Scientist: The target is the SpoVG protein from Brucesealvirus: MNITSVRVGIIPNPKNSIVGMATIEIDKCLVLSSMKIVEGKNGLFVSMPSMKGKDKEGKDGYRDVFYFMDKSKIDKLNEVIIAEYIKKSGESMEPVSDGDIPF

The starting nanobody, numbered sequentially along its chain, is: EVQLVESGGGVVQPGRSLRLSCAASGFKFAVYYMHWVRQAPGKGLEWIGNIALFGKTNYNPSLKSLVTISRDDSTNTLYLQMNSLRAEDTAIYYCARLYPYPTSGSDWDYWGKGTLVTVSS

Predicted complex (target, then binder):
């Protein structure tokens, strides 16, 4: 599984812990969109899109639309997306441009 | 294969300064907050502080005037500068990459083996 494209949108002046949005392309054949870049207390992480729904007990809740089961893949995903976030932010990073990012 | 290796510990006299280093490998250092934590003999873990993206630092309020955390993303190195050392600063000092949320699960936390600092007259 290879991430073949990464697109990040910066939320200017964020009102909550969500600081960006991300889309990736996997193996030039799958696009995963609507991921959120979230600032937690101990670091940034990438949150999967979720849907309102009910669980087996009928309680209201949220479930990820998709998720990655392999911890090493989750780490690589986060690193790729957060690296692009840092580059787009432009505050402490040297300029490196790798592509076109339509949202 | 995440590895964190602290160095710079040793025996120092009270009132002196000391700079600790943490060499990181096996991950993209620049995208993570990095933390310093210490454990005095017979005591629990005490969080010293972290350094976030873009150089932002956060410190334990009780230690804020005594420590400075910095990082060099080009060498994957985390630093802890400690000033005006006291006997109570005697501890094992750890660098850590912690999961973004405080959790009871430690499977996502990575720790170095620590470096001993002994402050003794």
């Amino acid at each position: 599984m290879n991430i073949t494209s990464v697109r990040v949108g910066i939320i200017p002046n964020p009102k909550n812990s969500i600081v960006g949005m991300a889309t990736i392309e996997i193996d030039k054949c799958l696009v995963l969109s609507s991921m959120k870049i979230v600032e937690g207390k101990n670091g940034l992480f990438v949150s999967m899109p979720s849907m309102k729904g009910k669980d087996k007990e009928g309680k209201d809740g949220y479930r990820d639309v998709f998720y990655f089961m392999d911890k090493s893949k989750i780490d690589k995903l986060n690193e790729v997306i957060i690296a692009e976030y840092i580059k787009k932010s432009g505050e402490s990073m040297e300029p490196v441009s790798d592509g076109d990012i339509p949202f | 294969e995440v590895q964190l290796v602290e160095s710079g510990g040793g025996v120092v006299q009270p009132g002196r300064s000391l700079r600790l280093s943490c060499a990181a490998s096996g991950f993209k250092f620049a995208v993570y907050y990095m933390h310093w934590v210490r454990q005095a003999p017979g005591k629990g873990l005490e969080w010293i502080g972290n350094i976030a993206l873009f150089g932002k630092t956060n410190y334990n309020p009780s230690l804020k005037s005594l420590v400075t955390i910095s990082r060099d993303d080009s060498t994957n190195t985390l630093y802890l500068q400690m000033n005006s050392l006291r006997a109570e600063d005697t501890a094992i000092y750890y660098c850590a990459r912690l999961y973004p949320y405080p959790t009871s699960g430690s499977d996502w936390d990575y720790w170095g083996k620590g470096t001993l600092v002994t402050v003794s007259s």

Every structure and binding outcome discussed here is computed rather than measured.

Does the nanobody bind better with asparagine in place of both its Phe27 and its Tyr33?

Colleague: No, it is predicted to bind far worse, and no reliable pose emerges. In CDR1, Phe27 only grazes target Glu79, but Tyr33 hydrogen-bonds to target Glu39 and rests against Asn42 and Gly43. Losing the tyrosine seems the likelier cause.

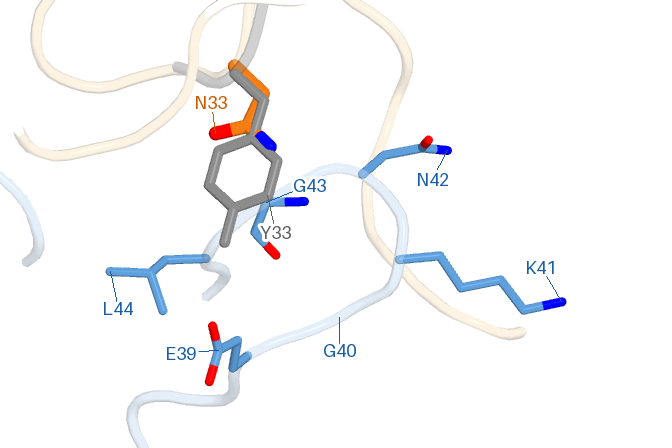
Asparagine in place of Tyr33, with the old side chain gray, the new one orange and target residues Glu39 to Leu44 blue. The close-ups each come from a single predicted structure, whose polar contacts are dashed; the text follows the consensus of the predictions, so the two can differ.

Scientist: What's the verdict on methionine in place of Leu53 and asparagine in place of Pro100?

Colleague: Unfavourable, with weaker predicted binding. Leu53 in CDR2 meets the target's hydrophobic Leu44 and Ile86, while Pro100 in CDR3 lies against target Gly43, Leu44 and Phe45. The candidate has no dependable pose, and either mutation could be responsible. The starting design remains the current lead.

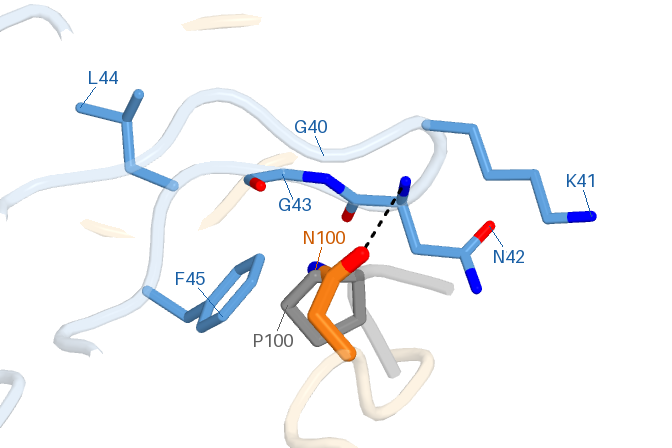
Asparagine in place of Pro100, beside target Gly40 to Phe45.

Scientist: Does glycine in place of Tyr101 sacrifice binding strength?

Colleague: No, predicted strength improves, making this the current lead. The CDR3 tyrosine leans on target Phe45. Glycine hardly reaches that ring, but the binder's Pro102 now settles against it. Removing the bulky side chain may let the loop fit more comfortably.

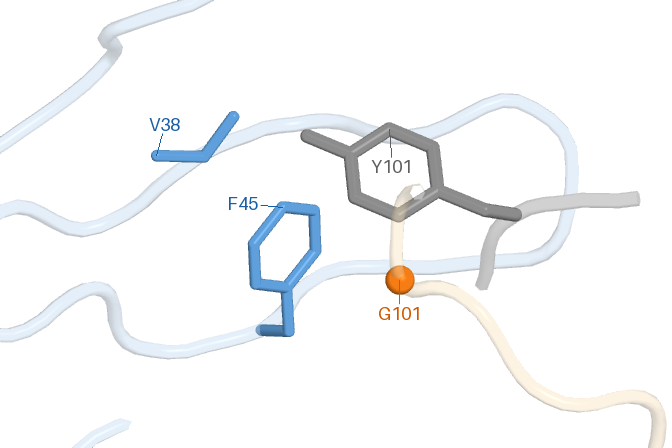
Glycine in place of Tyr101, with target Val38 and Phe45.

Scientist: Does it stick better with alanine in place of Pro100, asparagine in place of Asp107 and aspartate in place of Trp108?

Colleague: No, modelled binding stays roughly where it was, so the current lead stands. Ala100 keeps target Gly43 and Phe45 but loses Leu44. Position 107 gives up a backbone hydrogen bond to target Lys71, while Asp108 gains a salt bridge to that lysine. These CDR3 losses and gains may cancel.

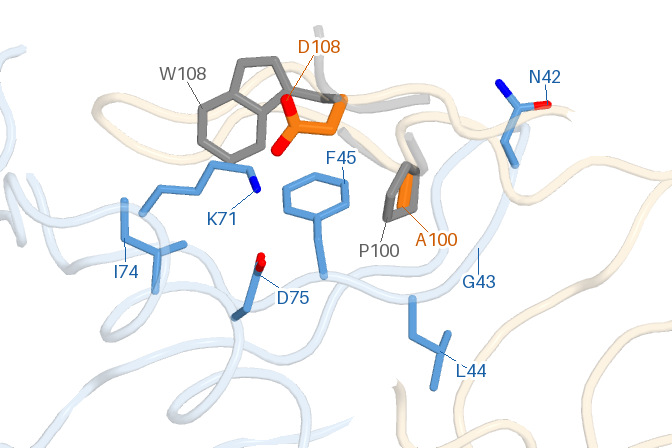
Alanine in place of Pro100 and aspartate in place of Trp108, with target Gly43, Phe45 and Lys71.

Scientist: Is binding better with histidine in place of Pro102 and glutamate in place of Trp108?

Colleague: No, it is predicted to be about the same, and neither is kept. His102 only brushes target Phe45, where proline sits snugly, and Glu108 lies against target Lys71 as tryptophan does. An acid near that positive lysine may be a fair substitute for the ring.

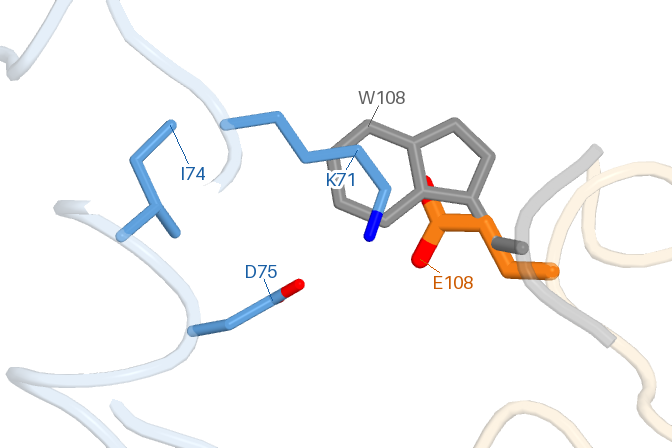
Glutamate in place of Trp108, near target Lys71, Ile74 and Asp75.

Scientist: What's the verdict on phenylalanine in place of Leu98, glutamate in place of Pro100 and aspartate in place of Gly101?

Colleague: Unfavourable, with much weaker predicted binding and no trustworthy pose. In the current lead, this CDR3 stretch covers target Asn42 to Phe45. A larger ring and two negative charges may suit that uncharged surface poorly, since burying a charge means stripping away its water.

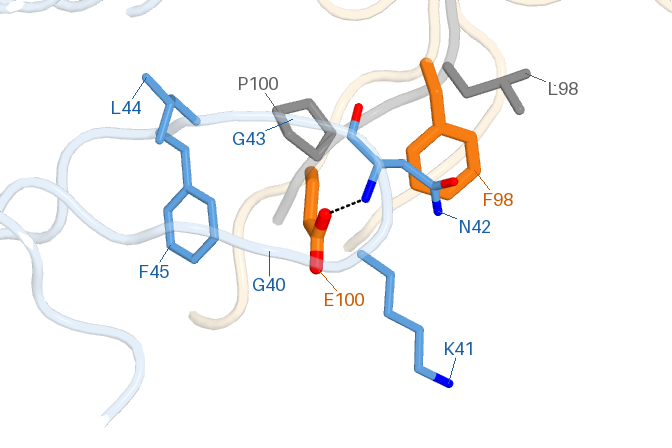
Glutamate in place of Pro100 and phenylalanine in place of Leu98, beside target Gly40 to Phe45.

Scientist: Is strength sacrificed with tyrosine in place of Val31, aspartate in place of Asn50 and threonine in place of Pro100?

Colleague: Yes, computed strength falls sharply, and the binder cannot be placed reliably. Val31 in CDR1 nestles among Glu79, Ile82, Ala83 and Ile86 on a target helix, where tyrosine may be too large. Branched, polar threonine could also disturb the proline's site. Asn50 in CDR2 only skims target Lys41.

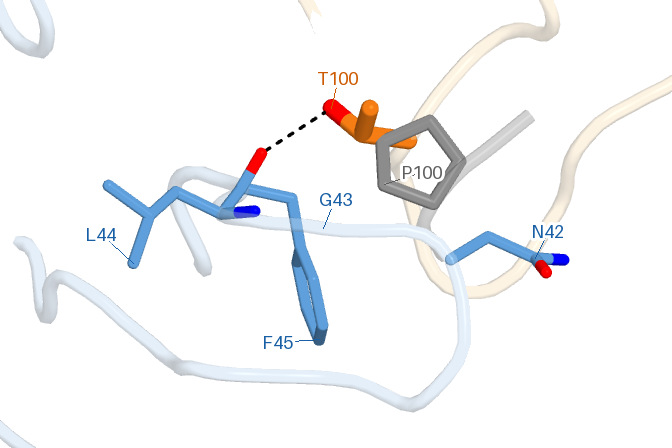
Threonine in place of Pro100, with target Asn42 to Phe45.

Scientist: Does it stick better with tyrosine in place of Val31, isoleucine in place of Tyr33 and leucine in place of Pro100?

Colleague: No, binding is predicted to be far worse, with no convincing pose. Two compact contact residues grow, and isoleucine cannot supply Tyr33's hydrogen bond to target Glu39. Any of the three might contribute.

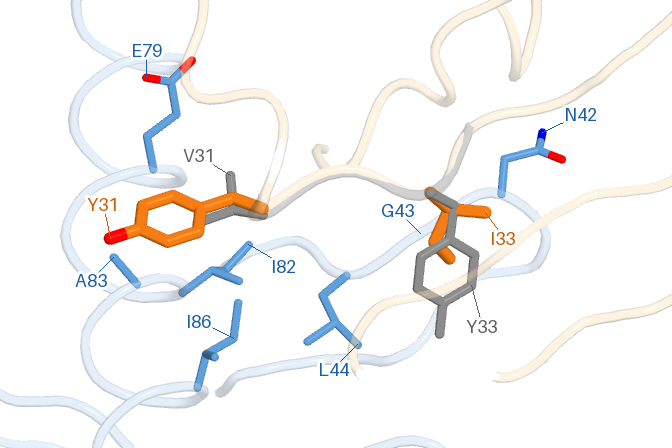
Tyrosine in place of Val31 and isoleucine in place of Tyr33, laid onto the earlier design's pose near target Asn42, Glu79 and Ile86.

Scientist: Does it bind better with lysine in place of Arg97 and phenylalanine in place of Tyr99?

Colleague: No, the prediction is worse. Arg97 in CDR3 forms a salt bridge with target Asp75, whereas lysine finds no lasting contact. Phe99 retains the backbone hydrogen bond to target Asn42. That suggests arginine's reach and broad charged group matter, though the mutations aren't tested separately.

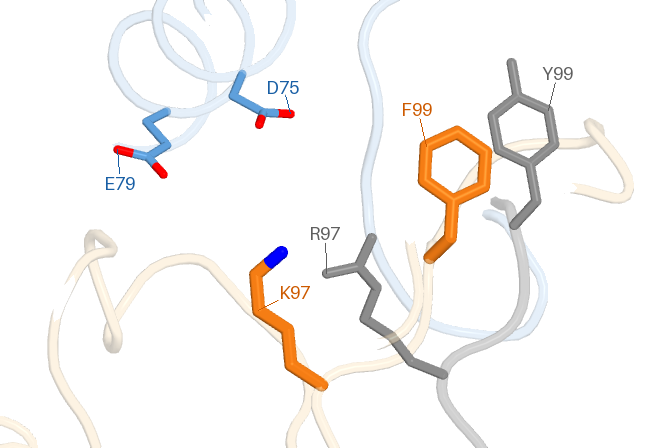
Phenylalanine in place of Tyr99 and lysine in place of Arg97, with target Asp75 and Glu79.

Scientist: What's the verdict on isoleucine in place of Lys28 and serine in place of both Pro100 and Pro102?

Colleague: Unfavourable, as modelled binding weakens. Ile28 in CDR1 keeps target Glu79 but loses Ala83. Ser100 touches target Asn42 and Gly43 and hydrogen-bonds to Leu44's backbone, giving up proline's packing against Leu44 and Phe45. Ser102 still meets Phe45. The new bond may not repay the lost packing and loop rigidity.

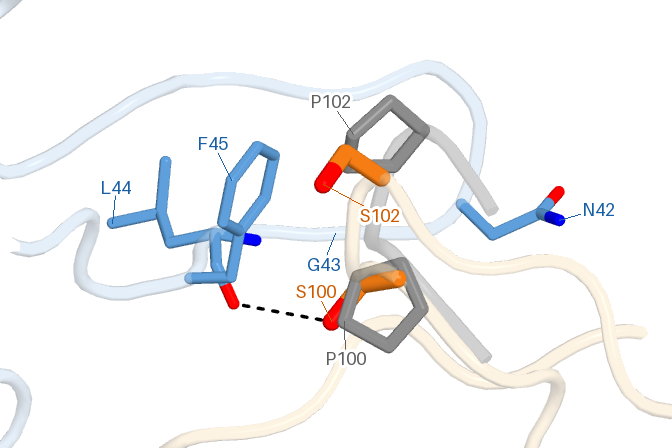
Serine in place of Pro100 and Pro102, beside target Asn42 to Phe45.

Scientist: Does tyrosine in place of Phe54 sacrifice strength?

Colleague: Yes, predicted strength drops. This CDR2 phenylalanine rests on target Ile86 and Ser89. Tyrosine keeps Ile86 and hydrogen-bonds to its backbone, but loses Ser89. The added hydroxyl must trade away bonds to water, so it may cost more than it earns here.

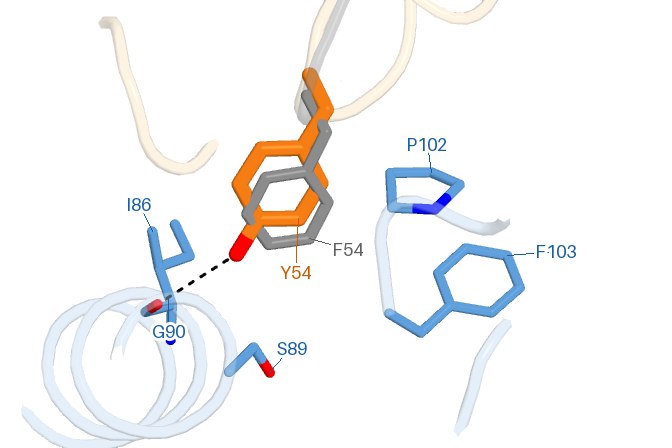
Tyrosine in place of Phe54, near target Ile86, Ser89 and Gly90.

Scientist: Does it hold on better with alanine in place of Tyr33, histidine in place of Pro102 and tyrosine in place of Trp108?

Colleague: No, expected binding is far worse, and the pose is unresolved. His102 and other residues at 108 appear in neutral candidates, so suspicion falls on Ala33. Its methyl group is unlikely to replace tyrosine's contacts with target Glu39, Asn42 and Gly43.

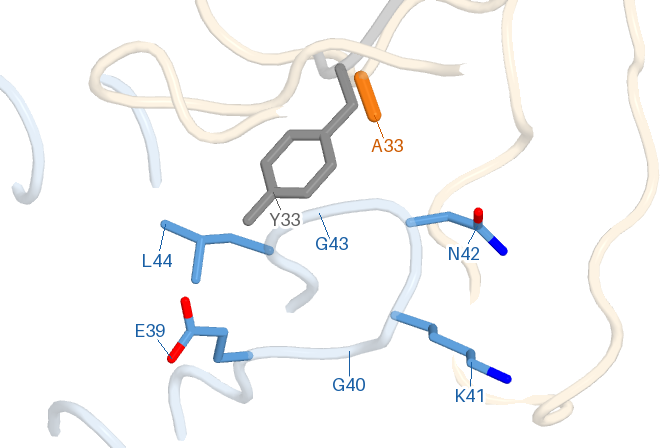
Alanine in place of Tyr33, facing target Glu39 to Leu44.

Scientist: Is binding better with glutamate in place of Tyr33, threonine in place of Asp107 and tyrosine in place of Trp108?

Colleague: No, it is predicted to be far worse, without a credible pose. Tyr33's ring is gone again, and glutamate might also repel target Glu39. The other mutations alter two residues that contact target Lys71, so they may share the blame.

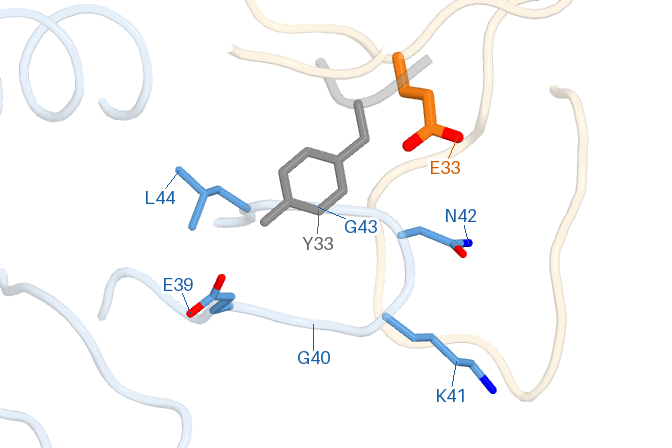
Glutamate in place of Tyr33, facing target Glu39 to Leu44.

Scientist: What's the verdict on serine in place of both Tyr33 and Leu98?

Colleague: Unfavourable, with far weaker computed binding and no settled pose. Both original side chains press against Asn42 in a target loop. Serine offers a hydroxyl, but is probably too short to cover that loop.

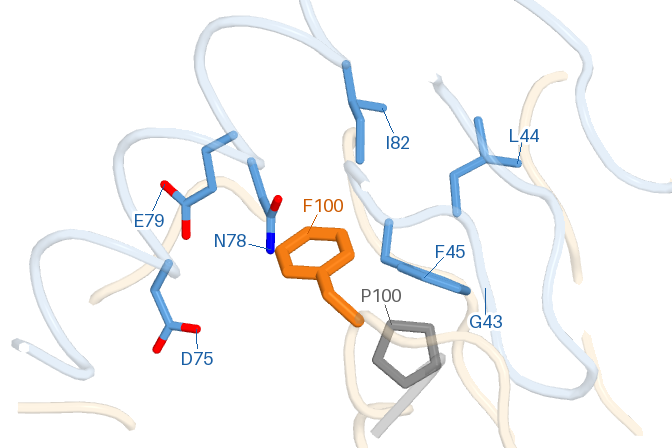
Phenylalanine in place of Pro100.

Scientist: Is that in the right order?

Colleague: No, one candidate belongs before the double serine: threonine in place of Val31, leucine in place of His35 and phenylalanine in place of Pro100. It too is predicted to bind far worse, with no reliable pose. Threonine adds polarity beside target Ile82 and Ile86, leucine replaces a CDR1 contact with target Asn42, and phenylalanine may overfill the proline's site. Neither candidate is carried forward.

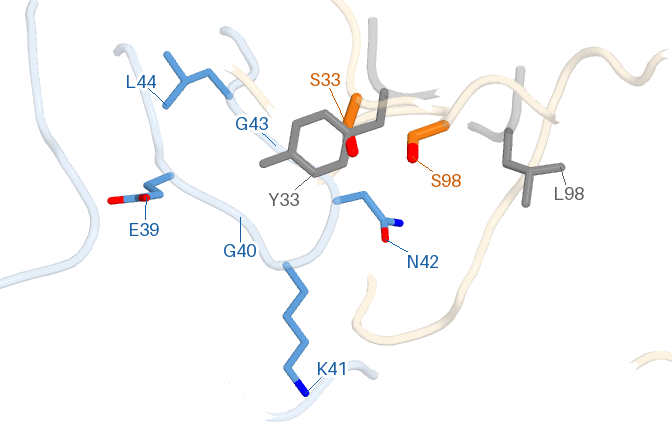
Serine in place of Tyr33 and Leu98, beside target Glu39 to Leu44.

Scientist: Does it stick better with leucine in place of both Phe27 and Pro100, and tyrosine in place of Asp107?

Colleague: No, predicted binding is far worse, and placement is uncertain. Phe27 has little target contact, though it may support CDR1's shape. Leu100 could crowd the target strand at Gly43 to Phe45, and Tyr107 could disturb the backbone hydrogen bond to target Lys71.

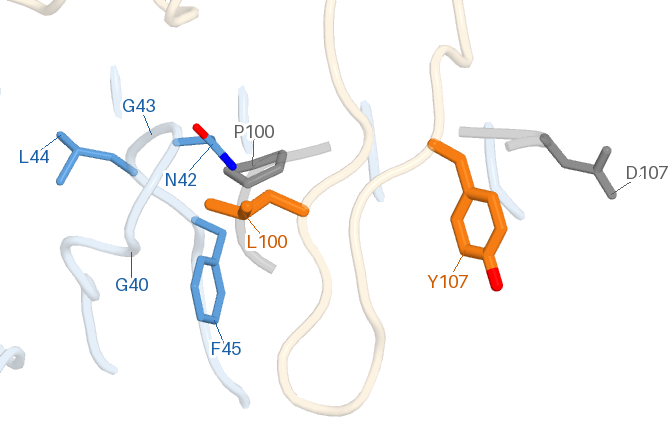
Leucine in place of Pro100 and tyrosine in place of Asp107, with target Asn42 to Phe45.

Scientist: Does it bind better with valine in place of Leu53, glycine in place of Thr103 and arginine in place of Gly105?

Colleague: Yes, it is predicted to bind better, and these join Gly101 in the current lead. Val53 keeps target Leu44 and Ile86, while CDR3 positions 103 and 105 have no persistent contact before or after. Binder His35 gains a hydrogen bond to target Asn42's backbone, and binder Phe54 reaches target Tyr85. The binder may seat better, but no single mutation can be credited.

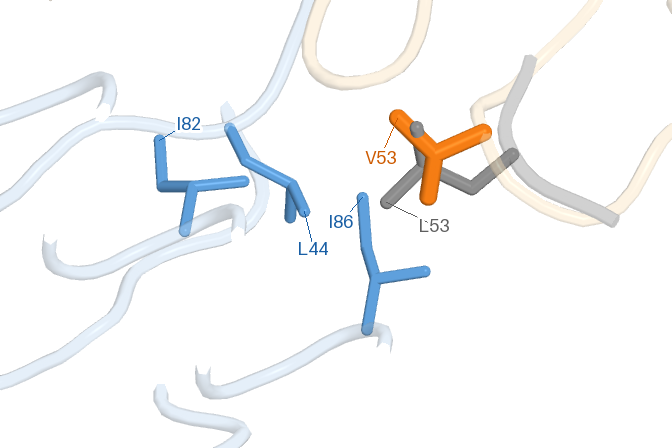
Valine in place of Leu53, with target Leu44, Ile82 and Ile86.

Scientist: What's the verdict on arginine in place of Ala30 and lysine in place of Asn58?

Colleague: Favourable: modelled binding improves, and this becomes the current lead. In CDR1, Ala30 grazes target Ile86, and arginine grazes Ala83 as well. Position 58 in CDR2 makes no stable contact either way. The contacts don't explain the gain.

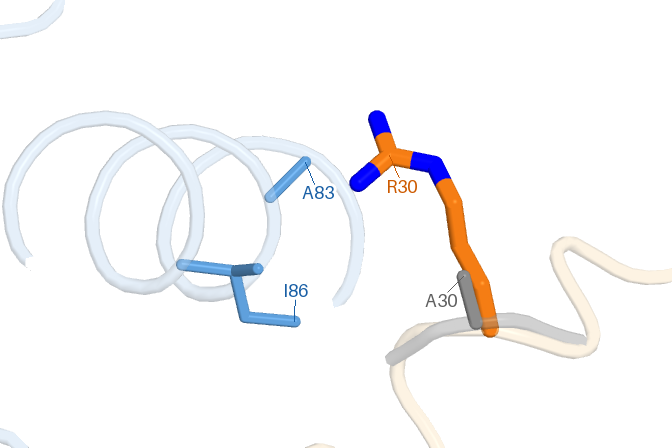
Arginine in place of Ala30, near target Ala83 and Ile86.

Scientist: Is strength sacrificed with leucine in place of Tyr32, phenylalanine in place of Asn50 and tyrosine in place of Phe54?

Colleague: Yes, predicted strength falls greatly. Leu32 in CDR1 loses tyrosine's hydrogen bond and packing with target Glu79, and Phe50 finds no steady partner. Binder Val31 and Tyr33 lose packing against target Glu79 and Glu39 respectively, and binder His35 loses its hydrogen bond. Tyr54 trades target Tyr85 for Val96 and hydrogen-bonds to Ser89. Binder Arg105 gains a salt bridge with target Asp75 but approaches the like-charged Lys71. The losses apparently outweigh the gains.

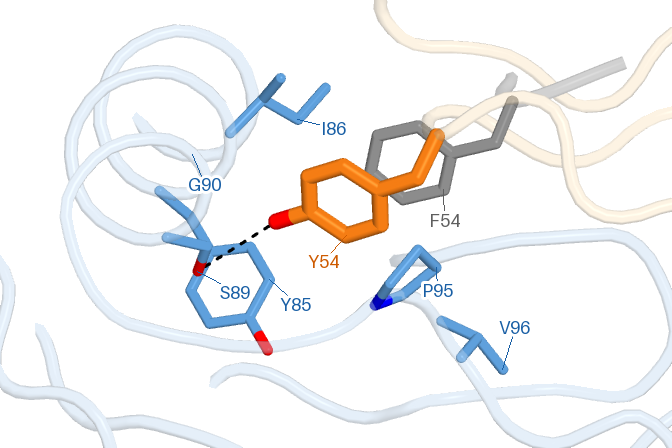
Tyrosine in place of Phe54, with target Tyr85, Ile86, Ser89 and Val96.

Scientist: Which design is best overall?

Colleague: The current lead, carrying Arg30, Val53, Lys58, Gly101, Gly103 and Arg105. It is predicted to bind far better than the start, with moderate confidence in its interface. Its sequence is: EVQLVESGGGVVQPGRSLRLSCAASGFKFRVYYMHWVRQAPGKGLEWIGNIAVFGKTKYNPSLKSLVTISRDDSTNTLYLQMNSLRAEDTAIYYCARLYPGPGSRSDWDYWGKGTLVTVSS

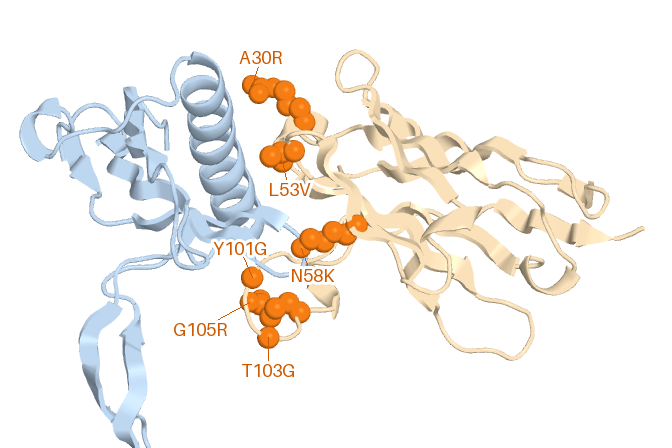
The final complex, with the target pale blue, the binder pale orange and side chains that differ from the start as orange spheres.

Scientist: What does this target want from a binder?

Colleague: Against the target's helical surface, the predictions favour compact hydrophobic residues at binder positions 31 and 53, and phenylalanine at 54. Binder Tyr32, Arg97 and Tyr110 supply polar partners for target Glu79, Asp75 and Lys71 respectively. Along target Glu39 to Phe45, they favour binder Tyr33, His35 and Leu98, a small nonpolar residue at 100, and glycine at 101. Positions 102 and 108 look more tolerant.

They disfavour tyrosine at 54 and, judging from combined mutations, replacing Tyr32, Tyr33 or Arg97, or putting bulky or polar side chains at 31 or 100.